Substitutions in a minibinder against a DUF86 domain-containing protein

The target, a DUF86 domain-containing protein from Spirochaetaceae: MHYNGVVQRKIAMLDDQLLQIEKHISSLSYEEFKDNWLLKSGAERALQVAVEIMIDIAERIIALNNAGPAESAAKAMEKLESLEIIKSAEPYRSMVKFRNIIVHEYEEIDPQIMWDLLQNRLDDFRAFRDELDQVK

The starting binder, 65 residues long: SKELFKYNPNRSDERNATQALAAAVLQFGPLSDKAQKKLKKLVKERGITDLEQLKALYEEVAAAQ

This is the structural model for those sequences.
């Protein structure tokens, strides 16, 4: 792996974002979450930020490999796969597409959908980080 | 298992279609931008009301993309 200091700093930012989500939101009950406008709004924003950091890391690695730029964030994940930096563009493409949906939606995403992501999908970001650490 | 999508009659068809798309992408996988628009349109036209119906529609739309 040939990370530079910028990529390493972005990875640390992602880890910090995930920790904040877990500490302040994912640790609650669904009943506490579903009716709290501030928590729901904060979760949507925090998730958007986490996906944007993941995209930024991907684009920086593509540039370091002289393989870019990618035409879109979803294509960036495909390019990391083709470079064998990650094993598969999924689930990272799904996360990018989901982020695009919430960015364009002026009404909130249903709390059960957000809650499922917060409870079951944050490890996808950790898997992304872990794949980057394993590249030779 | 929890139902990630169920039609809410107290909301507009457009709002329900957007929630269906969000659930489908998260649960079943990504769609092209064209396929996403098609899914939302068909959710409204066919009156898709739950995750089981949504999965069948997703498979149709994904196969055609």
């Amino acid at each position: 792996m040939h990370y530079n200091g910028v990529v390493q700093r972005k990875i640390a930012m992602l880890d910090d974002q995930l920790l904040q989500i877990e500490k302040h939101i994912s640790s609650l009950s669904y009943e506490e979450f579903k009716d709290n406008w501030l928590l729901k709004s904060g979760a949507e924003r925090a998730l958007q930020v986490a996906v944007e950091i993941m995209i930024d890391i991907a684009e920086r690695i593509i540039a370091l490999n002289n393989a870019g730029p990618a035409e879109s964030a979803a294509k960036a994940m495909e390019k990391l796969e083709s470079l064998e930096i990650i094993k598969s563009a999924e689930p990272y493409r799904s996360m990018v597409k989901f982020r695009n949906i919430i960015v364009h939606e002026y009404e909130e995403i249903d709390p059960q959908i957000m809650w499922d992501l917060l409870q079951n999908r944050l490890d996808d970001f950790r898997a992304f980080r872990d794949e980057l650490d394993q590249v030779k | 298992s929890k139902e990630l999508f169920k039609y809410n009659p107290n909301r507009s068809d457009e709002r329900n279609a957007t929630q269906a798309l969000a659930a489908a992408v998260l649960q079943f996988g990504p769609l092209s931008d064209k396929a996403q628009k098609k899914l939302k349109k068909l959710v409204k036209e066919r009156g898709i009301t739950d995750l089981e119906q949504l999965k069948a529609l997703y498979e149709e739309v994904a196969a055609a993309q």

The site combined a hydrophobic helical surface of the target (Phe98, Ile101, Ile113, Leu117), bordered by Lys97, Asp116 and Arg121, with an acidic loop running from Glu105 to Asp110. The binder laid its first helix across both. All structures and binding outcomes here were computed, and none was measured.

The first candidate carried A22M/A23Q. Predicted binding was greatly diminished, and no reliable complex emerged. The binder's Ala22 had rested on the target's Phe98, and Ala23 on Ile113. Alanine lets a helix approach closely, so longer side chains may have held it away, though neither was tested alone. The starting binder was kept.

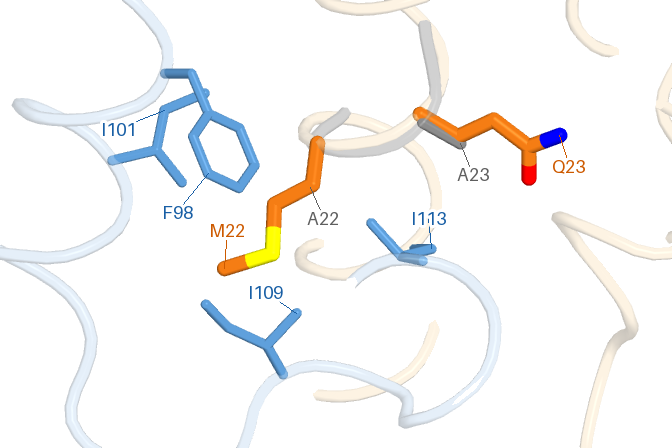
A22M/A23Q near the target's Phe98, Ile101, Ile109 and Ile113, with old side chains gray, new ones orange and target residues blue. In every panel, a dashed line is a polar contact in that particular model; the text follows the consensus of the predictions, so the two can differ.

When Q19N was introduced, the modelled complex was much tighter. The binder's Gln19 had hydrogen-bonded to the target backbone at Glu108 and Asp110 and lain against Ile109 and Asp110. Asn19 preserved all this, added a further hydrogen bond to Asp110 and touched Ile113. An amide shorter by one methylene probably fitted the loop more snugly, although neighboring contacts also shifted. This became the best design so far.

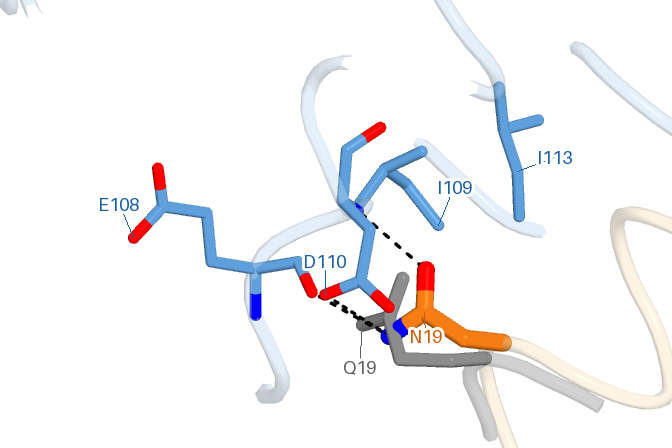
Q19N beside the target's Glu108, Ile109, Asp110 and Ile113.

Against that design, R15Q/Q27H was predicted to be stronger. The binder's Arg15 had formed salt bridges with the target's Glu108 and Asp110, whereas Gln15 merely lay against Glu107. The binder's Gln27 had only grazed the target's Arg121, whereas His27 hydrogen-bonded to Asp116. Elsewhere, binder Arg11 lost its salt bridge to target Asp110, and binder Glu14 no longer sat near the like charge of target Glu105. Exposed salt bridges often contribute little, which may explain why they could be spared. Neither substitution could be credited alone, and both were carried forward.

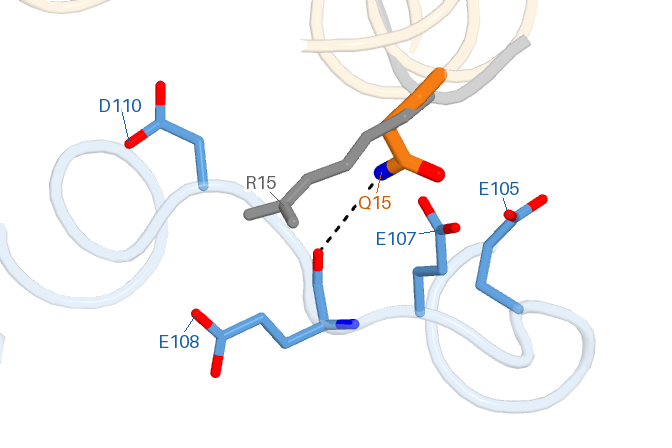
R15Q near the target's Glu105, Glu107, Glu108 and Asp110.

A23F left predicted affinity about as it was. Like the alanine, the binder's Phe23 leaned on the target's Ile113, and the bridge from binder Arg11 to target Asp110 returned. Position 23 evidently had room for a ring, but the substitution was not kept.

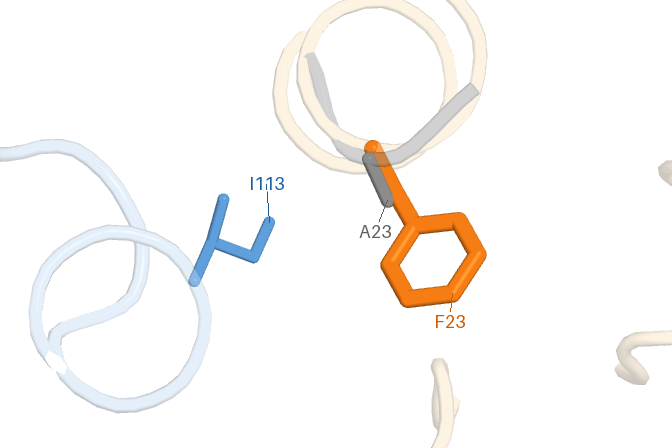
A23F next to the target's Ile113.

The F28Y variant and the best design so far were expected to bind about equally. Neither ring at binder position 28 made lasting contact with the target, so the added hydroxyl presumably had no partner there. Phe28 stayed.

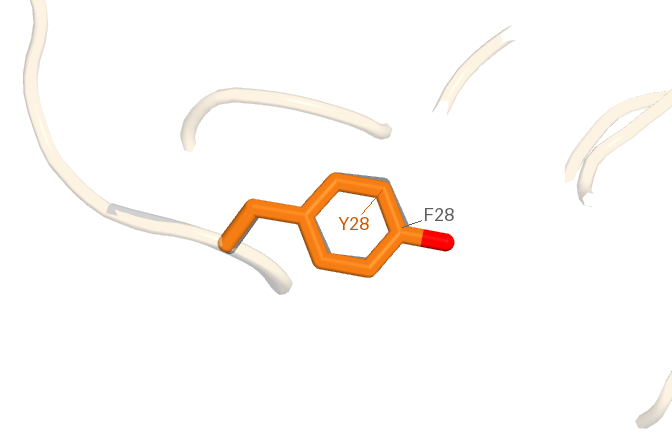
F28Y, with no target residue close enough to draw.

According to the model, N8D probably did not alter affinity. This binder loop position stayed clear of the target as either asparagine or aspartate, plausibly too far away for the new charge to matter. Asn8 stayed.

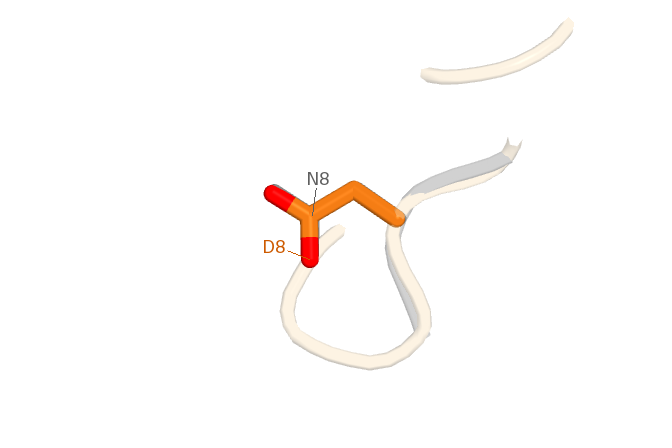
N8D, with no target residue within drawing range.

Next, A22M/A23I/V25T/L26W was examined. Computed binding fell sharply, and the binder could not be placed with confidence. These binder positions had formed a hydrophobic face: Ala22 and Ala23 against the target's Ile113, and Ala22, Val25 and Leu26 around Phe98, with Leu26 also reaching Leu117 and Arg121. Extra bulk, a hydroxyl on a greasy surface, or both could have spoiled the fit. The set was dropped.

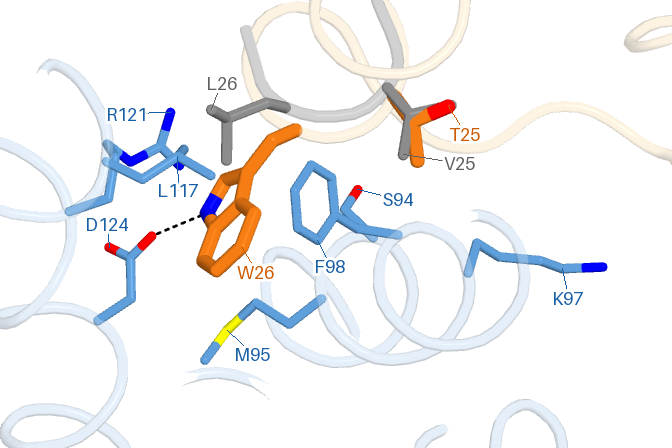
L26W and V25T among target residues including Ser94, Lys97, Phe98, Leu117 and Arg121.

With E3G/A22R/P30F/L31K, the predicted complex was far weaker. The binder's Arg22 still touched the target's Phe98 and reached the backbone of Glu107 and Glu108, but lost alanine's contact with Ile113. The binder's Pro30 had nestled against the target's Glu90, Arg93 and Ser94, whereas Phe30 only skimmed Arg93 and Lys97. Binder positions 3 and 31 remained marginal, while Val25 and Leu26 each lost some packing. New salt bridges formed elsewhere, but apparently could not make up for a looser fit. None of these substitutions was kept.

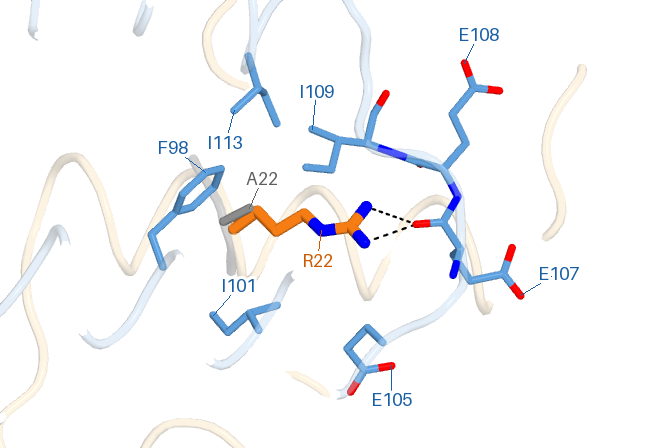
A22R near target residues including Phe98, Ile101, Glu107, Glu108 and Ile109.

L4V/R11T and the best design so far were equivalent in the prediction. The binder's Val4 kept leucine's contact with the target's Asp116 and added Ile113. Thr11 hydrogen-bonded to the target's Glu107, where Arg11 had only brushed the acidic loop. Contacts from this end of the binder seemed to count for little, and the pair was set aside.

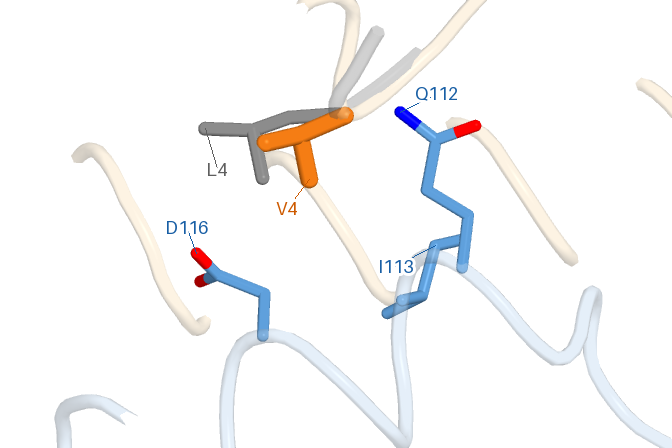
L4V near the target's Gln112, Ile113 and Asp116.

E3L/T49K made no real difference to modelled affinity. The binder's Glu3 had hardly reached the target's Gln112, and Leu3 settled against Ile113 and Asp116, while binder position 49 stayed off the interface. Again, added packing at the periphery brought no evident benefit, and the best design so far stood.

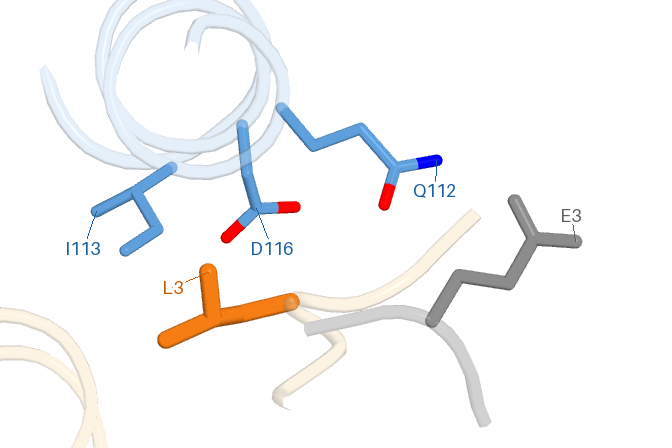
E3L near the target's Gln112, Ile113 and Asp116, with the old binder overlaid on the new pose.

The L4R/A22D/A23E/H27R variant was predicted to bind far more weakly, with no dependable docking. The binder's Leu4 and His27 had met the target's Asp116, and its two alanines had covered the target's Phe98, Ile109 and Ile113. Burying carboxylates on hydrophobic side chains is costly, especially beside an acidic loop, so Asp22 and Glu23 were likely suspects, though the arginines could not be cleared. The set was discarded.

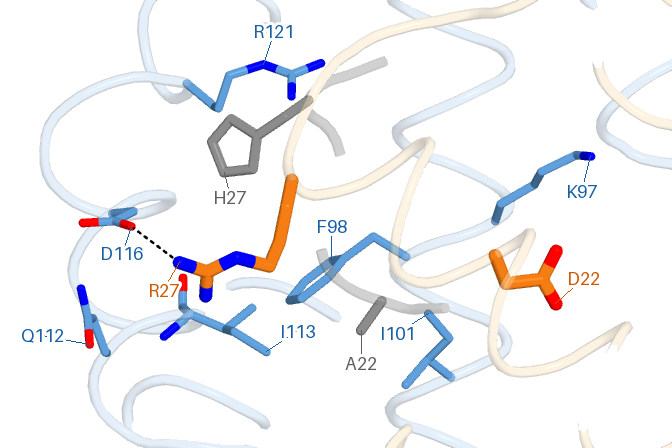
H27R and A22D near target residues including Phe98, Ile101, Ile113 and Asp116.

In the model, N19L/D33N lowered affinity steeply and left the binder's position uncertain. The binder's Asn19 had hydrogen-bonded to the backbone of the target's Asp110, and binder Asp33 had paired with target Lys97. A leucine side chain cannot hydrogen-bond and asparagine has no charge, so either loss might have been responsible. Asn19 and Asp33 were retained.

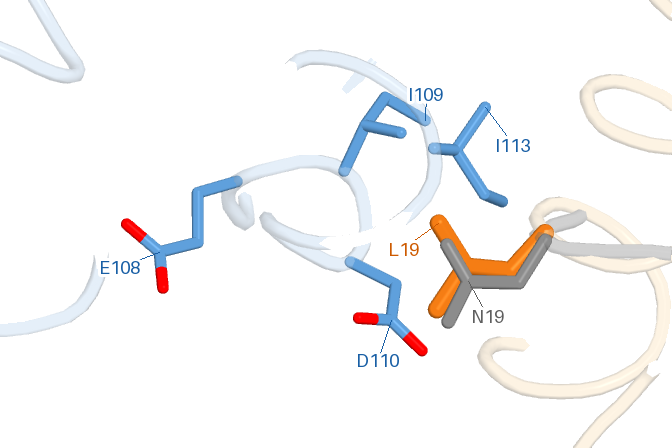
N19L near the target's Glu108, Ile109, Asp110 and Ile113, with the variant overlaid on the earlier design's pose.

The following candidate was P30V. Predicted binding was greatly diminished by it. The binder's Val30 touched the target's Glu90 and Lys97 but gave up proline's contacts with Arg93 and Ser94, and binder Leu26 stopped packing against target Arg121. Proline restricts the backbone, and may have shaped the loop leaving the first helix, which would also fit the earlier result with Phe30. Pro30 stayed.

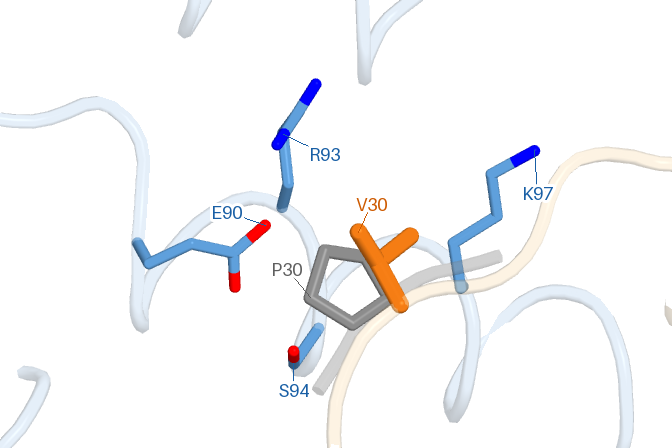
P30V beside the target's Glu90, Arg93, Ser94 and Lys97.

When V25Y was introduced, the computed complex was much weaker, with no trustworthy arrangement. The binder's Val25 had sat among the target's Ser94, Lys97, Phe98 and Ile101, its backbone hydrogen-bonded to Ser94. That hollow was probably too small for tyrosine, and valine was kept.

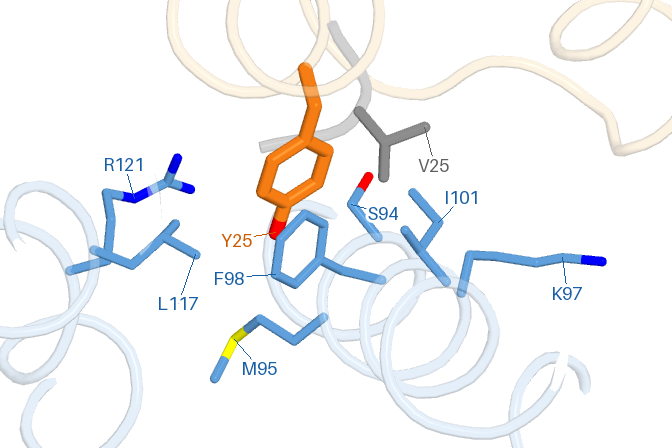
V25Y among target residues including Ser94, Lys97, Phe98 and Ile101.

Set against the best design so far, E3L/L4T/Y7I/A23F was predicted to be stronger. The binder's Leu3, Thr4 and Ile7 made no persistent target contact, so Leu4's contact with the target's Asp116 was gone. Phe23 lay on the target's Ile113, and binder Arg11 again bridged to target Asp110, just as with A23F alone, which had been neutral. The contacts therefore did not explain the gain. All four substitutions were carried forward.

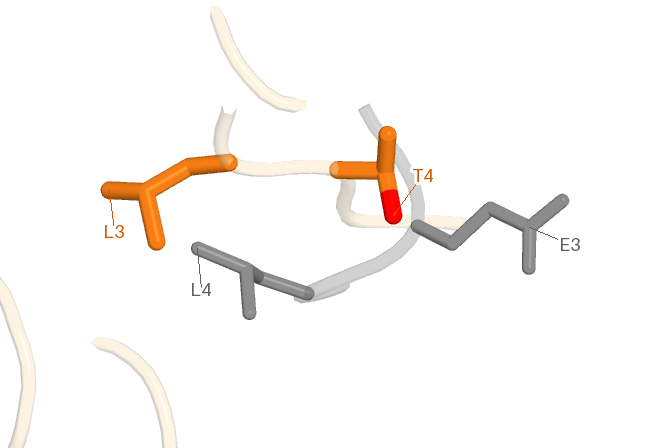
L4T and E3L, with the old binder overlaid on the new pose and no target residue near enough to draw.

Q15W/L21N left expected affinity essentially unchanged. The binder's Trp15 kept the hydrogen bond that Gln15 by then made to the backbone of the target's Glu108, and added packing on Glu107 and Asp110. Asn21 largely gave up leucine's contact with the target's Ile101, which binder Val25 also lost. Binder Leu3 gained contacts while Arg11 lost its bridge. Gains and losses may have cancelled, and the pair was not adopted.

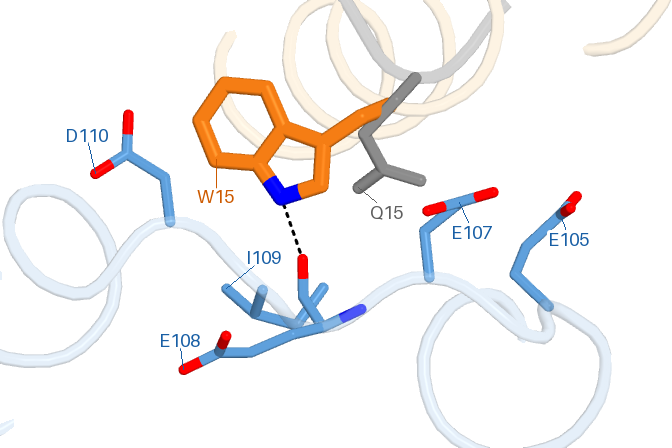
Q15W near the target's Glu105, Glu107, Glu108, Ile109 and Asp110.

The best design overall carried E3L/L4T/Y7I/R15Q/Q19N/A23F/Q27H. It had a confidently modelled interface and was predicted to bind far better than the start.

Its sequence: SKLTFKINPNRSDEQNATNALAFAVLHFGPLSDKAQKKLKKLVKERGITDLEQLKALYEEVAAAQ

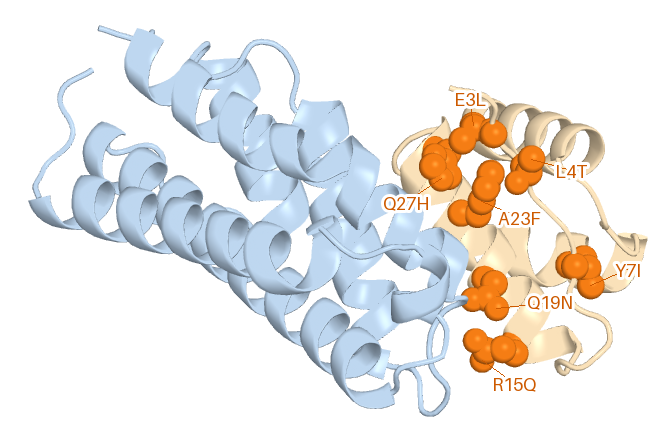
The final complex, with the target pale blue, the binder pale orange and side chains that differ from the start as orange spheres.

Taken together, the predictions favored a close-fitting hydrophobic face over the target's Phe98, Ile101, Ile113 and Leu117: a small residue at binder position 22, valine at 25 and leucine at 26, with alanine or phenylalanine at 23. They favored the short amide of Asn19 against the backbone of the target's acidic loop, and Pro30 against its Glu90, Arg93 and Ser94. The binder's Gln15 and His27 were supported only as a pair, and Asp33, opposite the target's Lys97, seemed worth keeping although it was never changed alone.

The predictions argued against a large ring at binder position 25 and against replacing Pro30. Every candidate with a larger or charged residue at 22 also fared much worse, though always alongside other substitutions. The binder's N-terminal loop was more forgiving, and extra salt bridges or peripheral contacts were a poor guide to predicted affinity.